Reading a nanobody interface with a CENP-V/GFA protein

The surface this nanobody covers is mostly strands and loops, with aromatic and aliphatic side chains set among arginines and glutamates. It belongs to a CENP-V/GFA domain-containing protein from an unclassified Devosia. Every structure and binding outcome here is a computer prediction, not a measurement.

Target, possibly one domain of the protein: MADKSATRTARCACGQLRIELRGEPIRTYACACRECQRITGSAFAYRAMFEASAVVARNGSTLSWHRSEGPGRWIEHVRCPDCGTLVYQQGEALGDRISVSAGCFGDQAFPAPVMLYFASRKHHWLNLSVPVTG

Starting nanobody: QVQLVESGGGLVQAGASLRLSCAASGSNEDTIIVSMGWYRQAPGKQRELVAAIDVNFDIKNYADSVKGRFTISRDRAKNMVYLQMNSLKPEDTAVYYCNFELLDDYIFSLSWGQGTQVTVSS

Modelled complex:
């Protein structure tokens, strides 16, 4: 069983932007919507959602992009200004939650996505061994 | 936009039952409902989770204070969620809020109802 007091660190590719979280994510997920494909520059996003209270440390310089989908629905994409890695998302739309790019943990044992969202929008060649919806 | 409307609150005696309902309205087929739930807020206290359903796996989660007394359920076809509250106690007095977690493309967001009052007298 995972130790609920254990911490994990997500970092950008160059290492200067880091975020440390305690415990297990609320949800680890993948998303193949077109915006997630664009934002990541990949076939899908792989992310872990945490309570904001799980954050125990943030270090390094950030580059933020605030994206608004209307009142009360903004999202901040937090990247390393040096290497460009998207490390986490936060903002009013997520409430008291933070969504971390799961690849930034650098851990092949990190929990698999419980779901691939918007699977109808994925590339035809993409098959993940996880449940799909959307 | 998804809009949530709660109903079924009221004043009851301790030990009684109530059934809360929440109806969702919205026409956007590109919105995925991720979870449905009930929160409550008593005067002078923080809003707290009561019960939730993970829609994709039908996994139900309850606050310890209501386990065995409250049951969450939903109508898949109608996007409705219910809270059956049995063996009510004065400590259950609160405004109860319906909550849906939604995914609109890349954004997880929370939608809330206006709340319904439940008052349990001793």
């Amino acid at each position: 069983m995972a130790d609920k007091s254990a911490t994990r660190t997500a970092r950008c590719a160059c290492g200067q932007l880091r975020i440390e979280l305690r415990g297990e994510p609320i949800r680890t997920y993948a998303c193949a919507c077109r915006e997630c494909q664009r934002i990541t520059g990949s076939a899908f996003a792989y992310r872990a959602m945490f309570e904001a209270s799980a954050v125990v440390a943030r270090n390094g310089s950030t580059l933020s992009w605030h994206r608004s989908e209307g009142p009360g629905r903004w999202i901040e994409h937090v990247r390393c200004p040096d290497c460009g890695t998207l490390v986490y998302q936060q903002g009013e739309a997520l409430g008291d939650r933070i969504s971390v790019s799961a690849g930034c943990f650098g851990d092949q044992a990190f929990p698999a996505p419980v779901m691939l969202y918007f699977a109808s929008r994925k590339h035809h060649w993409l098959n993940l061994s996880v449940p799909v919806t959307g | 936009q998804v809009q949530l409307v709660e109903s079924g609150g009221g004043l009851v005696q301790a030990g009684a039952s109530l059934r809360l309902s929440c109806a969702a309205s919205g026409s956007n087929e590109d919105t995925i409902i991720v979870s449905m739930g009930w929160y409550r807020q008593a005067p002078g206290k923080q809003r707290e989770l009561v019960a939730a359903i993970d829609v994709n796996f039908d996994i139900k989660n309850y606050a310890d204070s209501v386990k065995g007394r409250f049951t969450i359920s939903r109508d898949r076809a109608k996007n409705m969620v219910y809270l059956q509250m049995n063996s009510l106690k004065p400590e259950d007095t609160a405004v109860y809020y319906c909550n849906f977690e939604l995914l609109d493309d890349y954004i997880f967001s929370l939608s809330w109802g206006q709340g319904t009052q439940v008052t349990v007298s001793s």

Numbering is sequential along each chain, not by an antibody scheme. Swapped residues are always the binder's, and the partners they touch are the target's. Each candidate is compared with the working design, the best so far.

1. What does Ile32Trp + Asp104Gln + Asp105Tyr + Phe108Ile do? Ile32 in CDR1 rests on Tyr117, Phe118 and Thr133. In CDR3, the aspartates pair with Arg73 and Arg121, and Phe108 lies against Tyr29, Met49 and Tyr117. Result: the candidate comes out behind in the prediction. No reliable pose emerges, and the blame cannot be divided.

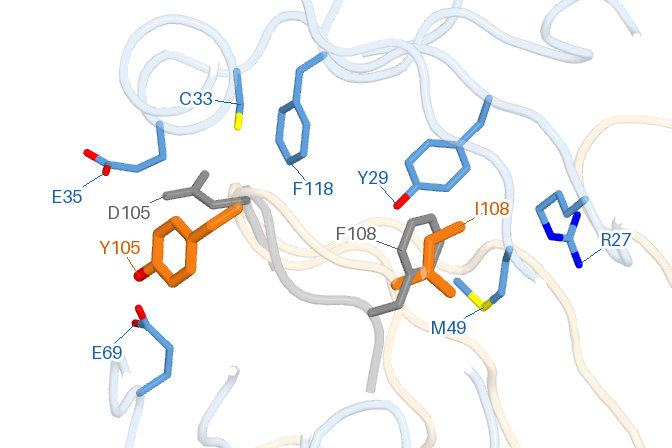
Phe108Ile and Asp105Tyr near target Tyr29, Met49 and Phe118, with old side chains gray, new ones orange and target residues blue. Here and below, any dashes link polar atoms that lie close in one sampled model; a bond that most other predictions lack is treated as absent in the text.

2. What about Phe108Trp alone, enlarging the ring that meets Tyr29, Met49 and Tyr117? Result: it is predicted to be beneficial and enters the working design. Tryptophan keeps those partners, reaches Arg27 and Leu94, and hydrogen-bonds to Tyr29, so broader coverage is the likely reason. The binder's Glu29 also gains a backbone hydrogen bond to Arg121.

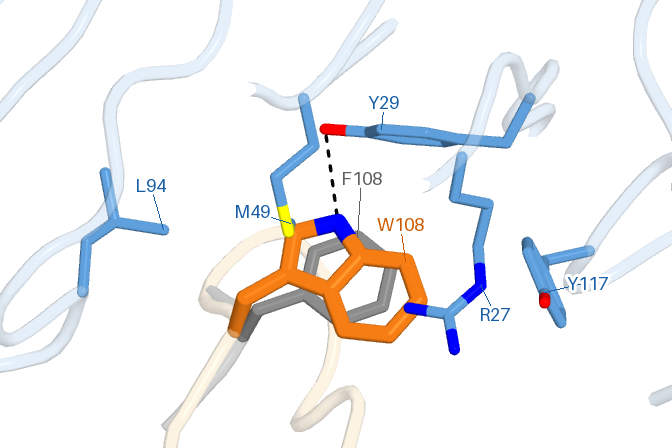
Phe108Trp among target Arg27, Tyr29, Met49, Leu94 and Tyr117.

3. How does Tyr106Arg fare? This CDR3 tyrosine touches Glu35 and hydrogen-bonds to Arg67 and Glu69. Result: the swap is expected to hurt. Arginine forms a salt bridge with Glu69 but sits close to Arg67, and that repulsion, with the lost ring packing, probably outweighs the gain.

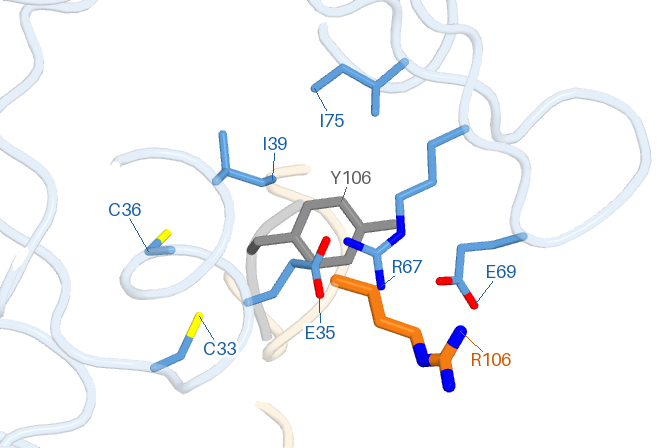
Tyr106Arg beside target Glu35, Arg67 and Glu69.

4. What follows from Asp30Asn + Ile32Gln + Leu103Pro + Leu110Phe? Asp30 pairs with Arg121, Ile32 and Leu103 both cover Tyr117 and Phe118, and Leu110 has no steady partner. Result: the candidate ranks far worse. Its placement is uncertain; removing hydrophobic cover from the target's aromatic pair is one plausible cause.

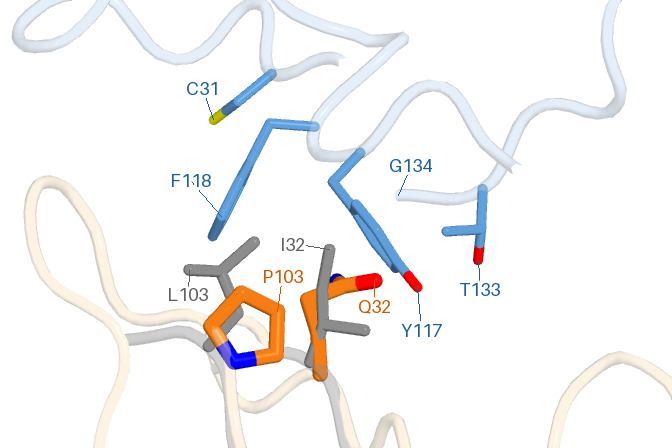
Ile32Gln and Leu103Pro near target Tyr117 and Phe118.

5. Where does Glu101Asp + Asp104Gln + Tyr106Met + Trp108Met lead? Glu101 bridges Arg27 and Arg97, Asp104 pairs with Arg73, and the rings lie by Arg67 and Tyr29 respectively. Result: it is predicted to be neutral and is not adopted. Asp101 retains only Arg97, while Gln104 hydrogen-bonds to Arg73. Met106 touches Glu35, Cys36, Ile39 and Arg67, and Met108 keeps most of tryptophan's partners, suggesting that flexible hydrophobic chains can stand in for rings.

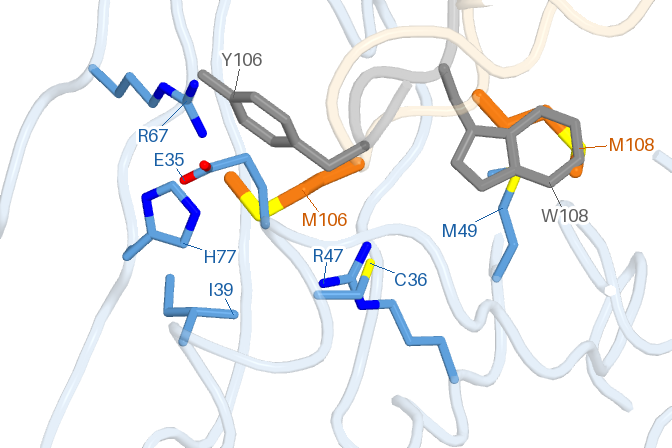
Tyr106Met and Trp108Met with target Glu35, Ile39, Met49 and Arg67.

6. And Asp30Asn + Asn56Ala + Asp104His + Ser109Ala? The aspartates pair with Arg121 and Arg73, Asn56 in CDR2 leans on Met115, and Ser109 grazes Arg73 and Ala93. Result: the candidate ranks about level, so the working design stays. Asn30 hydrogen-bonds to Arg121, and the others make only glancing contact. Neither salt bridge appears essential.

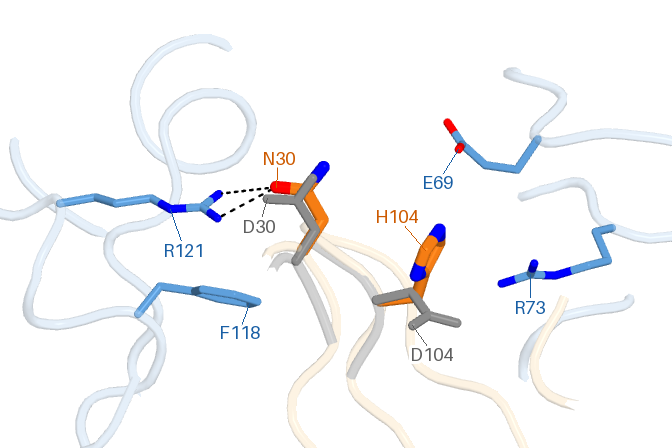
Asp30Asn and Asp104His near target Arg121 and Arg73.

7. What happens with Tyr106Pro + Ile107Leu + Trp108Val + Ser109Pro? This CDR3 stretch runs across Glu35, Arg67, Glu69, Tyr29 and Met49. Result: it comes out far behind in the prediction. No dependable pose remains, perhaps because the large rings vanish while prolines constrain the loop.

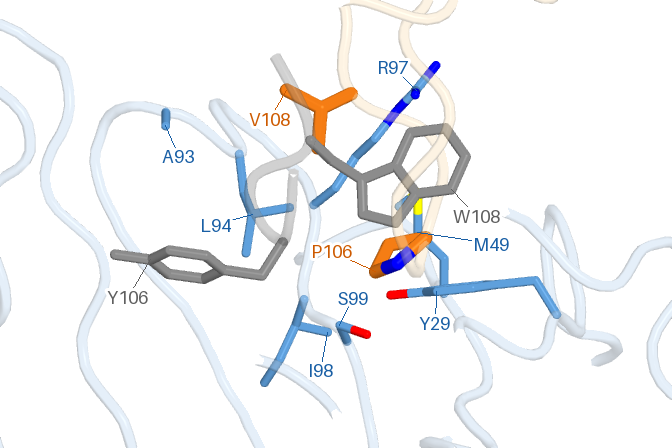
Tyr106Pro and Trp108Val, laid onto the earlier design's pose, with target Tyr29, Met49 and Leu94.

8. Does Leu110Ile matter, at a CDR3 position without a steady partner? Result: it is predicted to be neutral and is left aside. Isoleucine merely brushes Arg97, apparently too little to count.

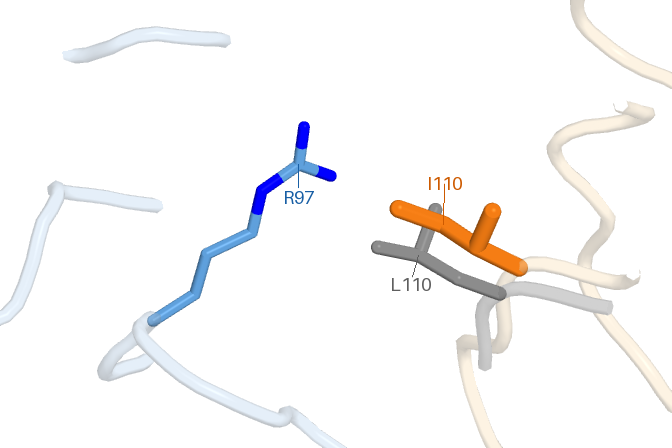
Leu110Ile beside target Arg97.

9. How about Ser35Thr + Asn56Asp + Asp104Glu + Leu110Lys? Asn56 touches Met115 and Asp104 pairs with Arg73; the other two lack steady contacts. Result: the candidate comes out ahead in the prediction and becomes the working design. Asp56 keeps Met115, forms a salt bridge with Arg27 and hydrogen-bonds to Tyr117. The binder's Asp54 also engages Arg27, which its Glu101 releases. Glu104 holds Arg73, Thr35 stays uninvolved, and Lys110 approaches the like-charged Arg97. Acids around Arg27 may explain the gain, though no swap is isolated.

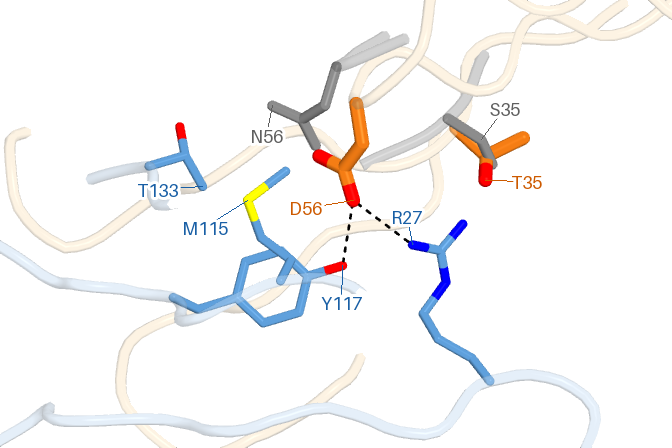
Asn56Asp and Ser35Thr with target Arg27, Met115 and Tyr117.

10. What comes of Ile32Leu + Asp54Ala + Phe57Tyr + Tyr106Phe? Ile32 covers Tyr117 and Phe118, Asp54 pairs with Arg27, Phe57 touches Val114, and Tyr106 hydrogen-bonds to Arg67 and Glu69. Result: the set is predicted to be strongly deleterious. Leu32 keeps the aromatic pair and Tyr57 bonds to the Val114 backbone, but Ala54 loses its salt bridge and Phe106 its hydrogen bonds. Those polar losses are the likeliest causes.

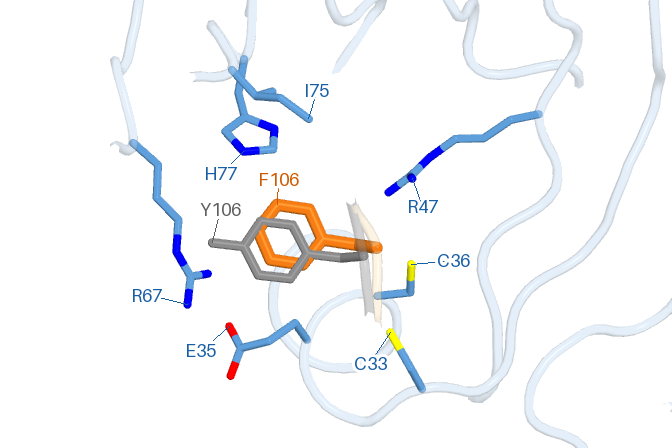
Tyr106Phe among target Glu35, Arg67 and Ile75.

11. What is the effect of Ile59Thr + Lys60Thr + Asp105Gly + Ser109Gly? The CDR2 pair has no steady partners, Asp105 touches Cys33 and pairs with Arg121, and Ser109 skims Arg73 and Ala93. Result: the set is expected to help and is carried forward. The threonines stay off the interface and the glycines scarcely meet the target. The binder's Tyr106 gains Ile39, while its Trp108 regains Arg27 but loses Leu94 and the Tyr29 hydrogen bond. Glycines may let CDR3 settle differently; the contacts alone do not explain the gain.

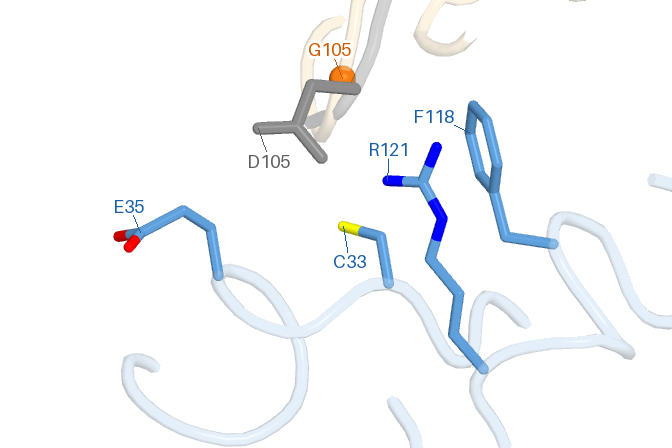
Asp105Gly near target Cys33, Phe118 and Arg121.

12. How does Val55Leu + Phe57Leu + Trp108Phe compare? Val55 has no steady contact, Phe57 rests on Val114, and Trp108 covers Arg27, Tyr29, Met49 and Tyr117. Result: it ranks better and becomes the working design. Phe108 keeps those partners, Leu55 stays clear, Leu57 just grazes Val114, and the binder's Ile107 gains Ala93. Tryptophan had already lost its hydrogen bond, so its earlier advantage may have lapsed, but the source of the gain is unclear.

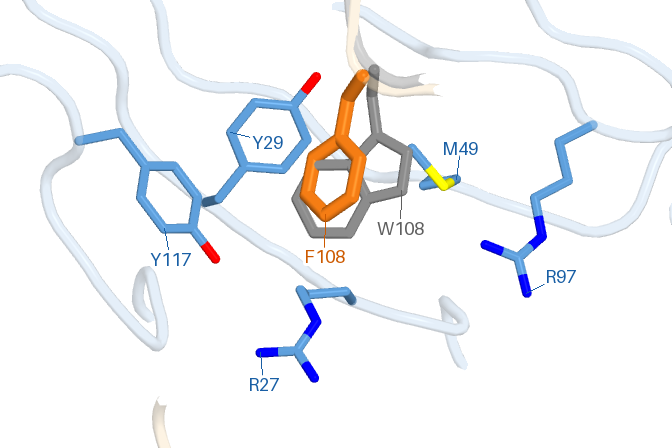
Trp108Phe against target Arg27, Tyr29, Met49 and Tyr117.

13. What about Asp56Leu + Tyr106Lys + Ile107Phe? Asp56 engages Arg27 and Tyr117, Tyr106 now spans Glu35, Ile39, Arg67, Glu69, Ile75 and His77, and Ile107 touches Glu69, Ile75 and Ala93. Result: the swaps are expected to hurt badly. The complex cannot be modelled with confidence. Losing an acid beside Arg27 and adding positive charge near Arg67 could both contribute.

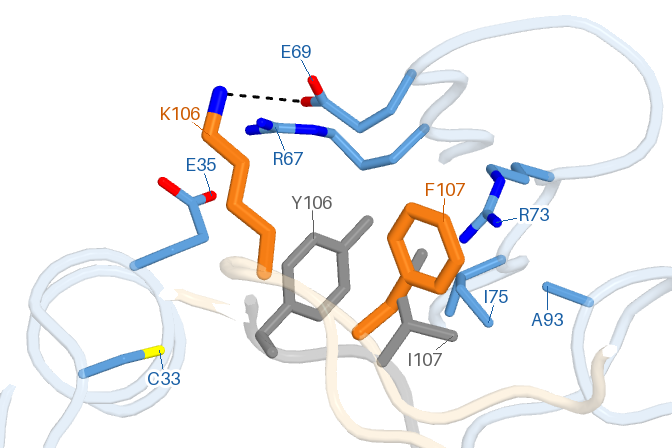
Tyr106Lys and Ile107Phe near target Arg67, Glu69 and Ile75.

14. What does Ile32Leu do alone, where isoleucine covers Tyr117, Phe118 and Thr133? Result: the prediction is essentially unchanged, and Ile32 stays. Leucine keeps the aromatics and trades Thr133 for Gly134. That suggests this swap was not the trouble in candidate 10.

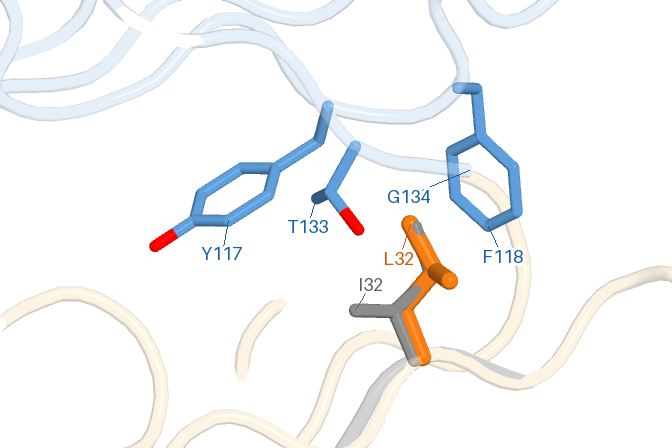
Ile32Leu with target Tyr117, Phe118, Thr133 and Gly134.

15. And Phe108Glu, replacing the ring against Arg27, Tyr29, Met49 and Tyr117? Result: this single swap ranks far worse. No trustworthy pose is found. Despite the nearby arginine, burying a carboxylate against a largely hydrophobic patch is probably costly.

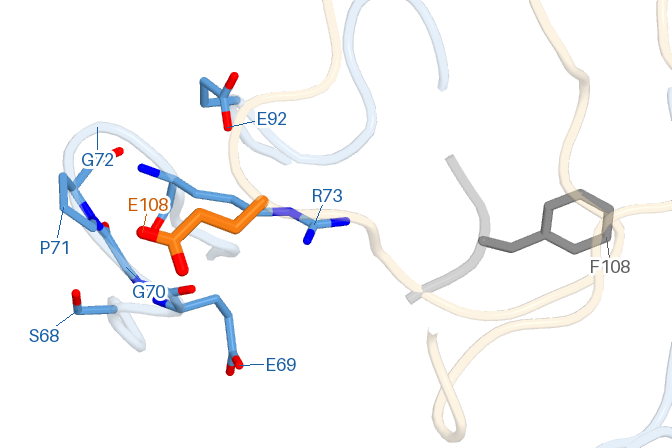
Phe108Glu, laid onto the earlier design's pose, with target Glu69, Arg73 and Glu92.

16. How does Asp56Val + Tyr106Trp + Phe108Leu fare? Asp56 pairs with Arg27, Tyr106 hydrogen-bonds to Glu69, and Phe108 lies on Tyr29 and Met49. Result: the candidate falls far behind in the prediction. Its pose is unresolved, and with several well-connected residues replaced together, none can be singled out.

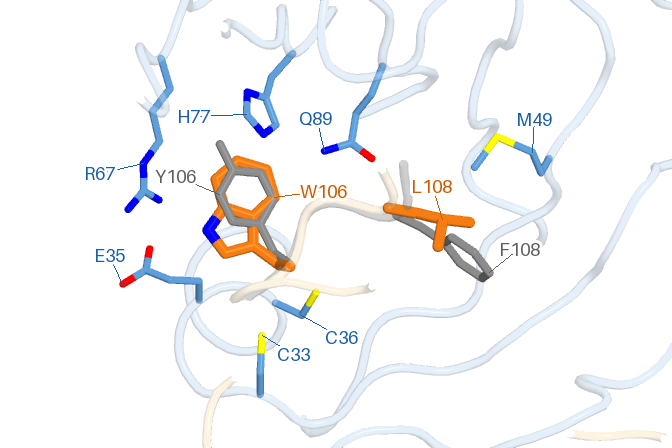
Tyr106Trp and Phe108Leu with target Glu35, Met49 and Arg67.

17. What does Glu104Arg do where glutamate pairs with Arg73? Result: it is predicted to be deleterious. Arginine finds no steady partner. Since glutamine and histidine appeared here in neutral candidates, repulsion from Arg73 may matter more than the missing salt bridge.

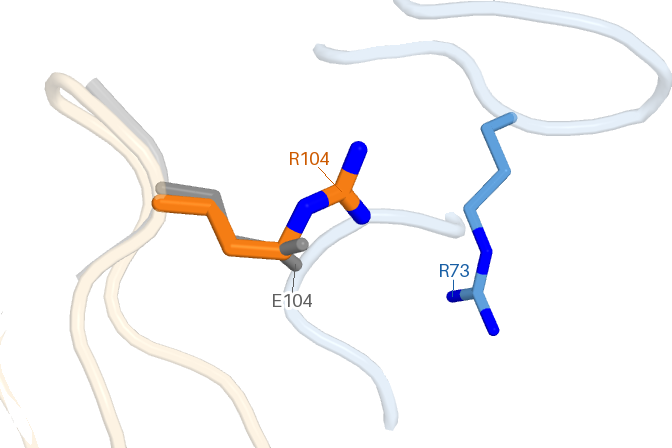
Glu104Arg beside target Arg73.

18. What follows from Glu29Trp + Thr31Ser + Ile32Tyr + Ile107Phe? Glu29 makes a backbone hydrogen bond with Arg121, Thr31 brushes Phe118, Ile32 covers Tyr117 and Phe118, and Ile107 meets Glu69, Ile75 and Ala93. Result: the candidate ranks far worse. No convincing pose results; the added rings may crowd sites that suit smaller side chains.

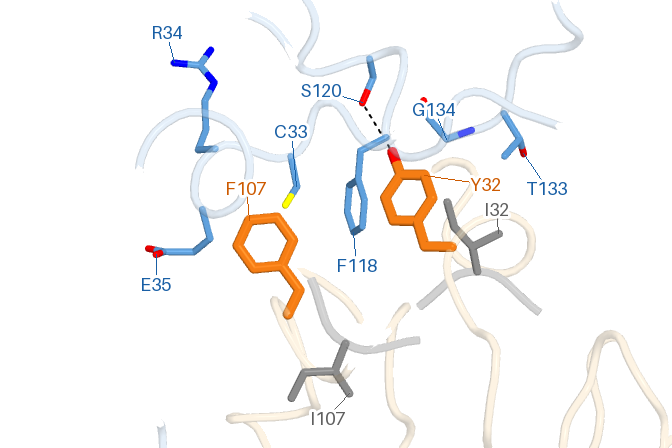
Ile32Tyr and Ile107Phe with target Glu35, Phe118 and Thr133.

The best design overall is candidate 12, which ranks far better than the start and has a confidently predicted interface. It carries Ser35Thr + Val55Leu + Asn56Asp + Phe57Leu + Ile59Thr + Lys60Thr + Asp104Glu + Asp105Gly + Ser109Gly + Leu110Lys.

Final nanobody: QVQLVESGGGLVQAGASLRLSCAASGSNEDTIIVTMGWYRQAPGKQRELVAAIDLDLDTTNYADSVKGRFTISRDRAKNMVYLQMNSLKPEDTAVYYCNFELLEGYIFGKSWGQGTQVTVSS

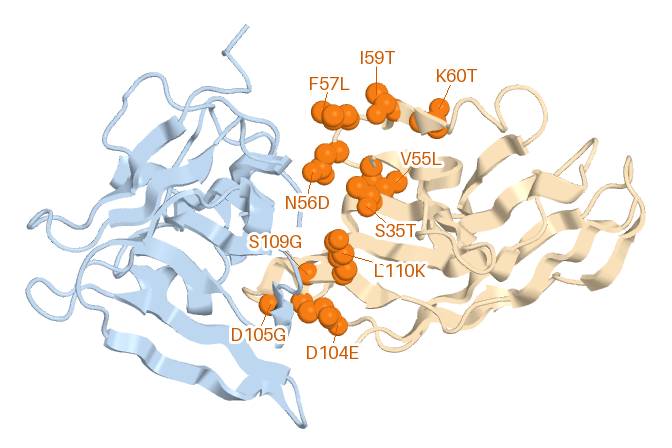
The whole final complex, target pale blue and binder pale orange, with side chains that differ from the start as orange spheres.

So what does this target want? The predictions favor a large hydrophobic side chain, phenylalanine or tryptophan, at binder position 108 against the target's Tyr29, Met49 and Tyr117. They favor tyrosine at 106, packing broadly and hydrogen-bonding to the target's Glu69. Aliphatic residues suit binder positions 32 and 103, over the target's Tyr117 and Phe118, and position 107, beside its Ile75.

Around that core, binder acids meet target arginines: 54 and 56 with Arg27, 101 with Arg97, and, less critically, 30 with Arg121 and 104 with Arg73. Glycine is accommodated at 105 and 109. The predictions disfavor an acid at 108 and positive charge at 104 or 106. Prolines in CDR3, rings at 32 or 107, and loss of the CDR2 acids also look risky, though these appear only in combination with other swaps.